The target is type III pantothenate kinase from Bacillota, the enzyme that phosphorylates pantothenate to begin coenzyme A biosynthesis. The site combines an extended stretch near the start of the chain with a neighbouring, largely hydrophobic helical surface.

Target sequence: MLITGKKSIVIGPGVKTGLNIKTNNPAELGADMVAGAVASIDKYPCPQIIFDLGTATTASVIDKNGCFIGCSILCGVKTALNALSSKTAQLPQIDITAPKNAICTNTIDCMRSGTVYGTAAMIDGLVKRFEKELGEKATVIITGGLGSVIAKHCETQAIVDKNLVIDGLRLIYDKNTQEKGK

Starting minibinder, 63 residues: MKKYTEEEAFQVLSNYLKRHDPDFTVQRALPADENSFFFIRKNHKTGQQHLLPLDNKDLEKLQ

Predicted structure:
């Protein structure tokens, strides 16, 4: 532990999480993606597609047997907006809300459209591609701070679960910090 | 006790690791409850990711 007496746990592929990972290099998988999958399998029916709209945007695929079989990784929504803002001096903070129309005629609404409608379209498009590869429909879960805003504009029927990753981290931590006396 | 936003908590631990253990970087900070966070840290020499819970009192000590 750094300075607090708290245990730090290595998160490795498969064994101490209960998650079966069938990617080529399971150790490369982000711990937050593992945690989200652990919680999601605990809560929802498989197969699943899990979107985490965080610092990066990730889309994780769980097959019908509860195995983590692959993912897609994109730039996060706020990360992309921050990159755009840094290119223009003194651009004001923009609320992430849907504009009236997708085709917009002013800069702020253009950014809102690309953010909200663009992310929703990305989710719908990836779900369609993944379900074709799975050969069946999947439960779609969206987590991350923007999940509820984006989900409203998806054609996909998605479950918004803001606590998915933290619930998974708790499950993993508890499993690996067993009762005192171990 | 000082309260931290997710972004403040991320930055506090990141600055501490940069000074004291630069092989580690913070990958994510997630609020666990109103007074604590789970952190995901990566050790770039091993490629391993480490889960660490810290409360707001712990974060004050790291500043």
């Amino acid at each position: 532990m750094l300075i607090t007496g708290k245990k730090s746990i290595v998160i490795g592929p498969g064994v101490k999480t209960g998650l079966n990972i069938k990617t080529n290099n399971p150790a490369e998988l982000g711990a937050d993606m593992v945690a989200g999958a652990v919680a999601s399998i605990d809560k929802y029916p498989c197969p699943q597609i899990i979107f985490d709209l965080g610092t990066a945007t990730t889309a994780s695929v769980i097959d019908k047997n509860g195995c983590f079989i692959g993912c897609s990784i994109l730039c996060g929504v706020k990360t992309a907006l921050n990159a755009l803002s840094s290119k223009t001096a003194q651009l004001p903070q923009i609320d992430i809300t849907a504009p009236k129309n997708a085709i917009c005629t002013n800069t702020i609404d253009c950014m809102r459209s690309g953010t909200v409608y663009g992310t929703a379209a990305m989710i719908d498009g990836l779900v369609k591609r993944f379900e074709k590869e799975l050969g069946e429909k999947a439960t779609v879960i969206i987590t991350g701070g923007l999940g509820s805003v984006i989900a409203k504009h998806c054609e996909t029927q998605a479950i918004v679960d803001k606590n998915l990753v933290i619930d998974g981290l708790r499950l993993i931590y508890d499993k690996n910090t067993q009762e005192k006396g171990k | 006790m000082k309260k931290y936003t997710e972004e403040e908590a991320f930055q506090v631990l990141s600055n501490y690791l940069k000074r004291h253990d630069p092989d580690f970087t913070v990958q994510r900070a997630l609020p666990a409850d109103e007074n604590s966070f789970f952190f995901i840290r990566k050790n770039h020499k091993t490629g391993q990711q480490h889960l660490l819970p810290l409360d707001n009192k712990d974060l004050e000590k790291l500043q």

All structures and outcomes here are computed predictions, and none has been tested experimentally.

At the start, the binder's third strand pairs with the target backbone, joining binder Q49 to target I11 and binder L51 to target I9. On the second strand, binder F38 lies against target I166, L169, R170 and Y173, and binder I40 against target A31, D32 and L169. Each round mutates the incumbent, the best binder so far, and is compared with it.

Round 1, L51->D + P53->A, is predicted to diminish binding sharply. In the incumbent, these third-strand residues both touch target Y173, and L51 also meets target I9, I11 and L169. The mutant cannot be placed reliably on the target. Burying a charge among hydrophobic groups is a plausible cause, though the loss of proline may contribute.

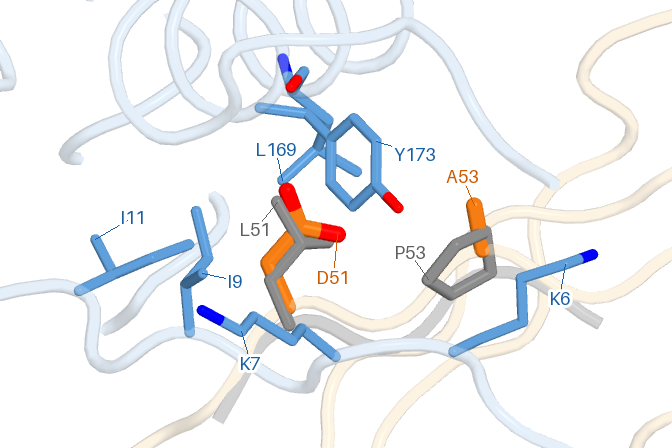
L51->D + P53->A near target I9, I11, L169 and Y173, with old side chains in gray, new ones in orange and target residues in blue. Only one of the repeated predictions is pictured each time, with dashes for its possible hydrogen bonds; the text counts only contacts that most of the models share.

Round 2 tries L30->A + Q49->L, and the predicted effect is negative. On the first strand, position 30 trades contact with target V165 for I166. Leucine at 49 keeps the strand pairing but loses contact with target G30 and the hydrogen bond to the target A31 backbone, which its nonpolar side chain cannot make. Binder I40 also loses touch with A31.

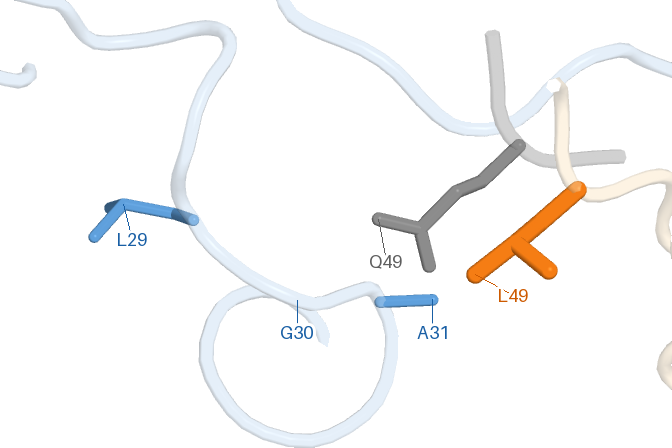
Q49->L beside target L29, G30 and A31.

In round 3, Q49->N + D55->L is predicted to diminish binding. Asparagine retains an amide but seems too short to hydrogen-bond to the target A31 backbone. Further along the third strand, leucine removes the salt bridge to target K6, and binder D58 loses its own bridge to that lysine. Either set of losses could explain the result.

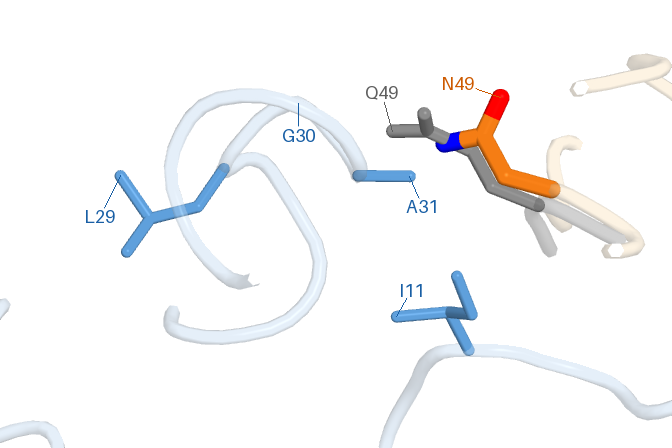
Q49->N with target I11, L29, G30 and A31.

Round 4, L30->M + L52->A, leaves predicted binding about the same, and the incumbent stays. Methionine reaches target I166 as well as V165, while alanine on the third strand keeps target S8 but gives up K6. Both changes may be minor, or they may cancel.

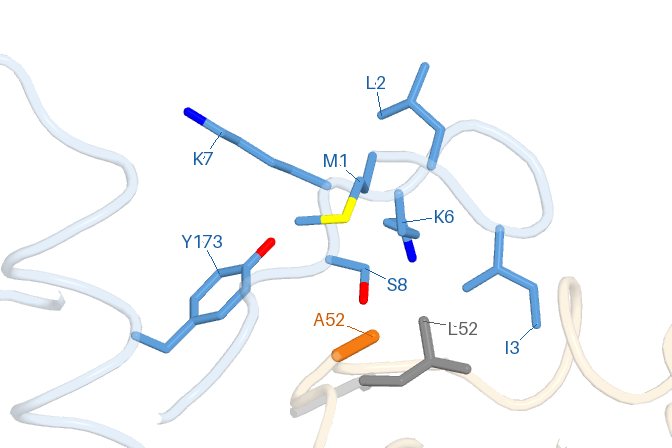
L52->A near target I3, K6, K7 and S8.

For round 5, F38->L + I40->V, the predicted effect is strongly negative. The original pair covers the target's helical surface from A31 and D32 across to L169 and Y173, and no dependable bound arrangement emerges for the mutant. Shrinking both side chains probably leaves this surface poorly filled.

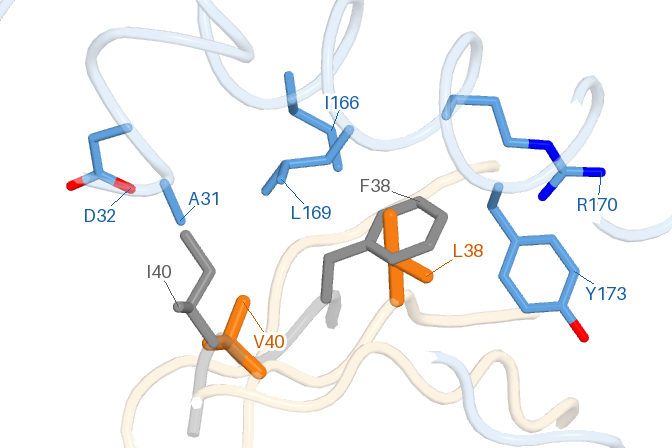
F38->L + I40->V against target A31, D32, I166, L169, R170 and Y173.

Round 6 introduces F38->D + L51->S and is predicted to diminish binding. Aspartate retains only target I166 among the phenylalanine's partners. Serine preserves the strand pairing and adds hydrogen bonds with target S8 and I9, but the leucine's packing disappears, and binder P53 leaves target Y173. The polar contacts apparently do not repay the lost hydrophobic burial.

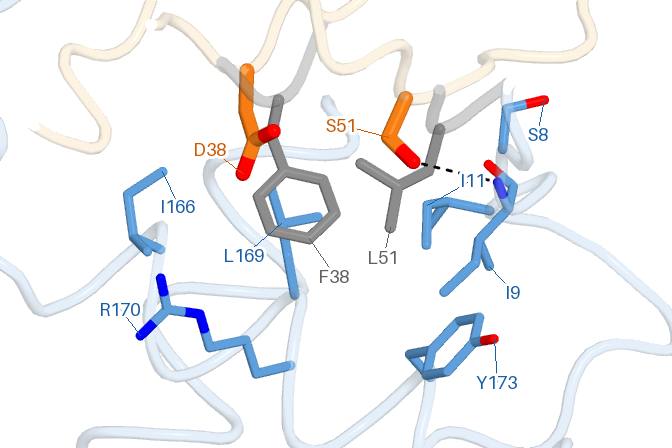
F38->D + L51->S among target S8, I9, I11, I166, L169 and Y173.

Round 7, Y16->E + I40->Y, has a negative predicted effect. Position 16, in the first helix, loses a glancing contact with target I3. Tyrosine at 40 keeps the isoleucine's partners and hydrogen-bonds to target D32, but binder Q49 loses its hold on target A31, and binder F38 loses target I166. The larger ring may be displacing its neighbours.

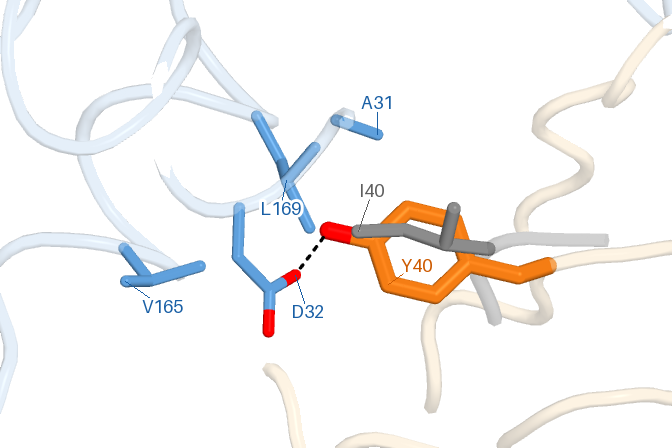
I40->Y beside target A31, D32, V165 and L169.

With L51->F + L54->N in round 8, binding is predicted to diminish greatly. Phenylalanine reaches target I172 in place of Y173, and binder F38 and P53 lose Y173 too. Asparagine turns a marginal third-strand contact with target T4 into a hydrogen bond. A likely reading is that bulk at 51 upsets the packing around the target tyrosine, outweighing that gain.

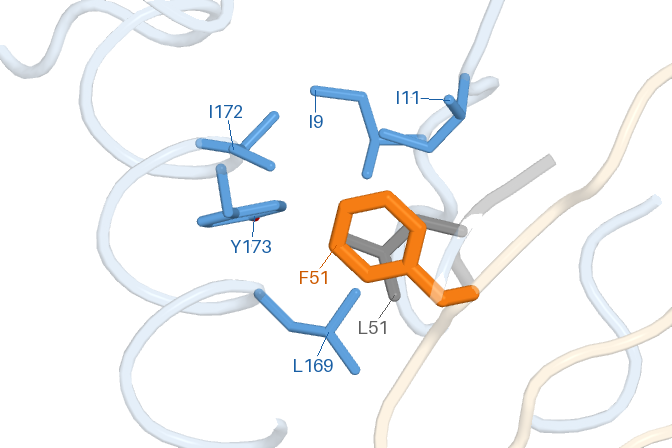
L51->F among target I9, I11, L169, I172 and Y173.

Round 9 tests Q49->G + L51->Q, and the predicted effect is roughly neutral, so neither is kept. Glycine maintains the backbone pairing but loses target G30 and A31. Glutamine at 51 touches the same residues as leucine, with added hydrogen bonds to target S8 and the target L169 backbone. These may offset the loss at 49, suggesting that 51 tolerates a neutral polar group that finds a partner.

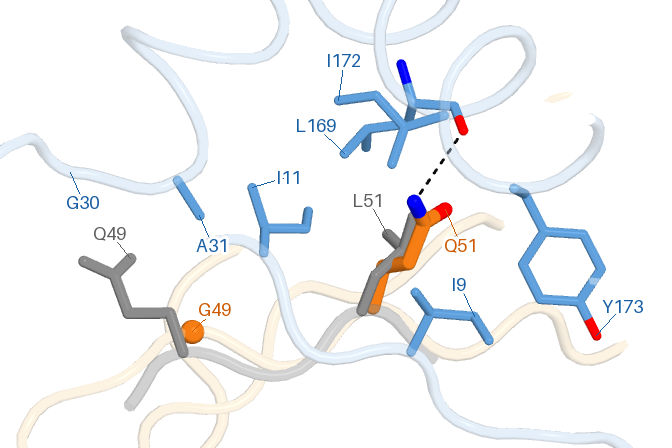
Q49->G + L51->Q with target I9, I11, G30, A31, L169 and Y173.

Round 10, D33->E + I40->M, is predicted to diminish binding. Glutamate on the first strand forms a salt bridge with target R170, which aspartate only grazes, and methionine keeps target A31, D32 and L169. The contacts do not explain the decline, though ordering two more flexible side chains could carry a cost.

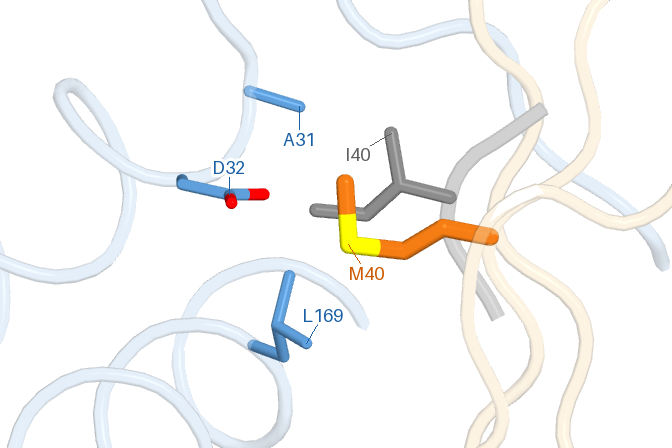
I40->M against target A31, D32 and L169.

In round 11, I40->V + L51->F has a strongly negative predicted effect. The incumbent's isoleucine and leucine share target L169, whereas the mutant's placement is too uncertain to assign contacts. Each mutation has already appeared in another large decline, which casts suspicion on both without isolating either.

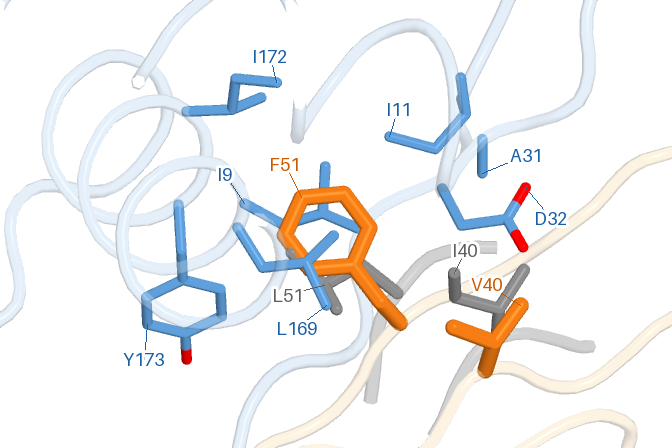
I40->V + L51->F near target I9, I11, A31, D32, L169 and Y173.

Round 12, P31->E + Q48->R, is predicted to boost binding. First-strand position 31 only brushes target I166 before and after, and third-strand position 48 still rests on target V10, so these contacts offer no clear explanation. Both mutations pass into the new incumbent.

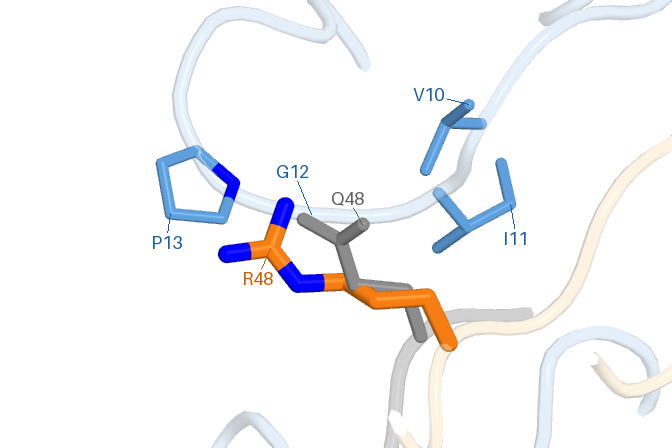
Q48->R alongside target V10, I11, G12 and P13.

Round 13 brings L17->F + D21->Y, with a negative predicted effect. Neither original residue touches the target consistently. Phenylalanine in the first helix now meets target I3, and tyrosine in the following loop meets target M1, while the binder L51 backbone loses a hydrogen bond to target S8. Extra contact at a potentially mobile chain end may be worth little.

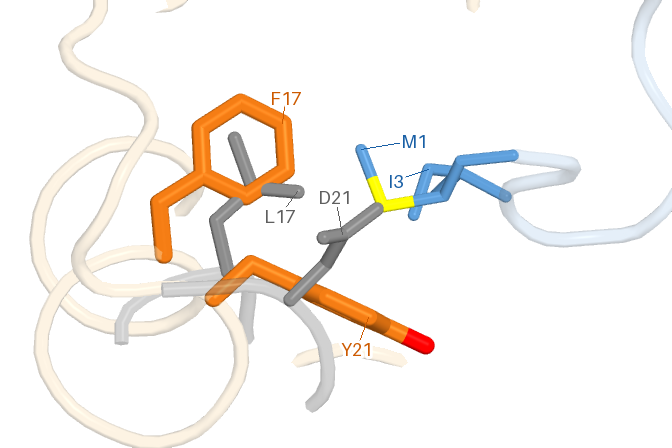
L17->F + D21->Y beside target M1 and I3.

In round 14, I40->F + L52->N is predicted to diminish binding severely. The incumbent's I40 fits against target A31, D32 and L169, and its L52 against target I3, K6 and S8. The mutant yields no trustworthy complex. Crowding by a ring at 40 would agree with round 7, but replacing the hydrophobic side chain at 52 may matter as well.

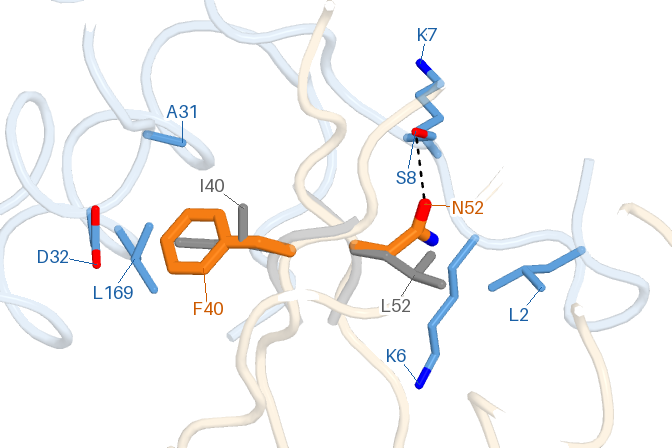
I40->F + L52->N with target K6, S8, A31, D32 and L169.

For round 15, E31->Q + L51->A, the predicted effect is positive, and both mutations are carried forward. Position 31 remains at the fringe of target I166. Alanine keeps the backbone hydrogen bonds to target S8 and I9 and the contact with I11, but no longer reaches target L169. No new contact accounts for the gain. A small side chain may let the strand settle more easily, or removing the charge at 31 may help.

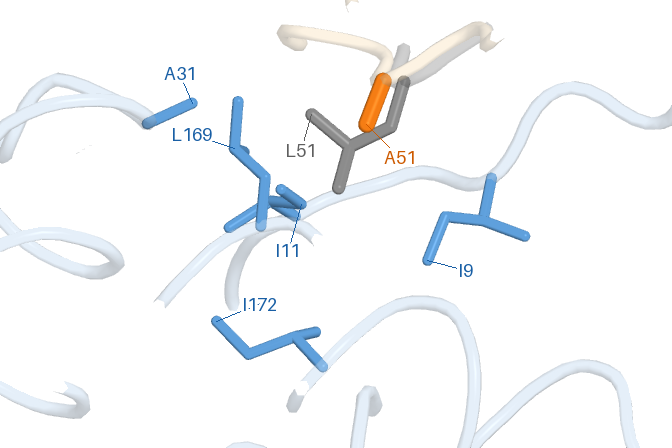
L51->A among target I9, I11, A31, L169 and I172.

Round 16, L30->M + A51->S, is predicted to diminish binding. Methionine adds target I166 and L169 to its contact with V165, and serine keeps all of the alanine's contacts, so nothing lost explains the result. Since L30->M is part of a neutral pair in round 4, the cost of a hydroxyl beside hydrophobic target I11 is a reasonable but unproven suspect.

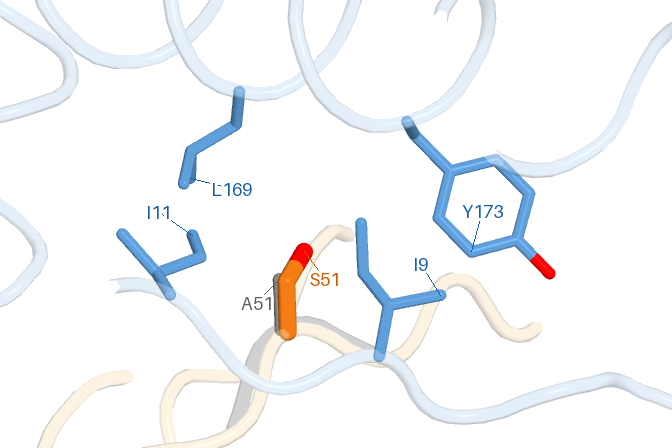
A51->S near target I9, I11, L169 and Y173.

Round 17 tries R28->M + R41->I, which is predicted to boost binding and becomes the incumbent. On the first strand, methionine replaces salt bridges to target D32 and D52 with simple packing against D32. On the second, isoleucine gives up a hydrogen bond to target S8 and just skims target M1. Binder A51 also loses its bond to S8, while binder Y16 gains target I3, and binder D21 and F24 gain target M1. The arginines may cost more to desolvate than their bonds return, though the two mutations cannot be judged separately.

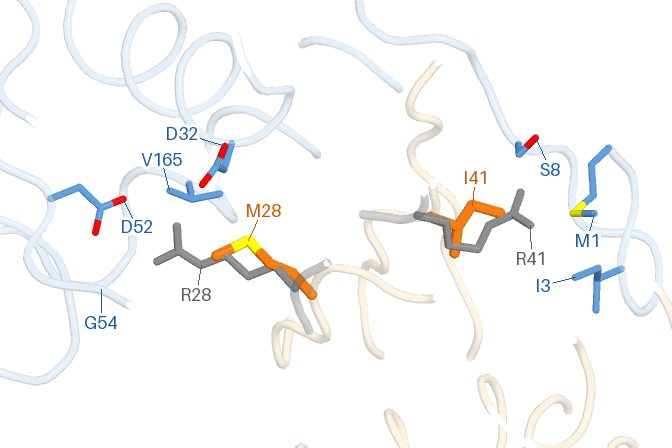
R28->M + R41->I with target M1, I3, S8, D32 and D52.

The best design overall is the one from round 17, which differs from the start by R28->M + P31->Q + R41->I + Q48->R + L51->A. Together these mutations are predicted to boost binding greatly, and the interface is modelled with confidence.

Final sequence: MKKYTEEEAFQVLSNYLKRHDPDFTVQMALQADENSFFFIIKNHKTGRQHALPLDNKDLEKLQ

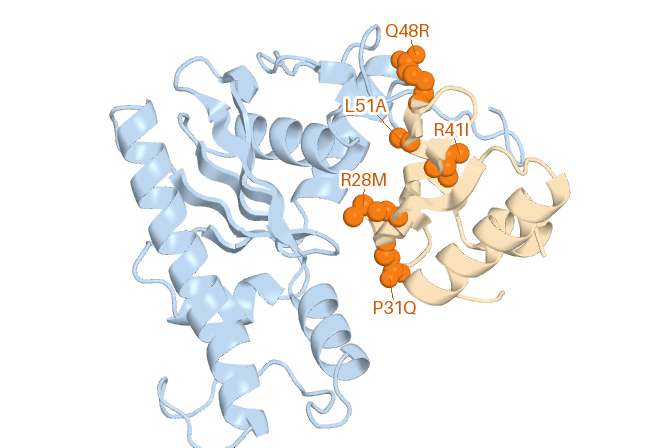
The whole final complex, with the target in pale blue, the binder in pale orange and side chains that differ from the start as orange spheres.

The predictions favor a binder that pairs a strand with target I9 and I11 through the backbone of binder positions 51 and 49. Glutamine suits 49, where it also reaches the target A31 backbone. Alanine occupies 51 in the best design, with leucine and glutamine apparently tolerated. Along the same strand, binder R48 lies on target V10 and hydrogen-bonds to the target P13 backbone, binder H50 and L52 meet target S8, and binder P53 rests on target Y173.

Beside that strand, the favored designs cover the helical surface with an aromatic F38 and a branched, medium-sized I40, supported by binder L30 on target V165 and I166. They keep the binder's acidic D55 and D58 next to target K6, and the best has nonpolar side chains in place of arginine at 28 and 41.

Because every mutation comes paired with another, the cautions are inferences. The predictions weigh against aspartate, serine or phenylalanine at 51, against leucine or asparagine at 49, against losing the ring at 38, and against a smaller, more flexible or aromatic residue at 40. They favor preserving the fit of this central patch over simply adding contacts around its edge.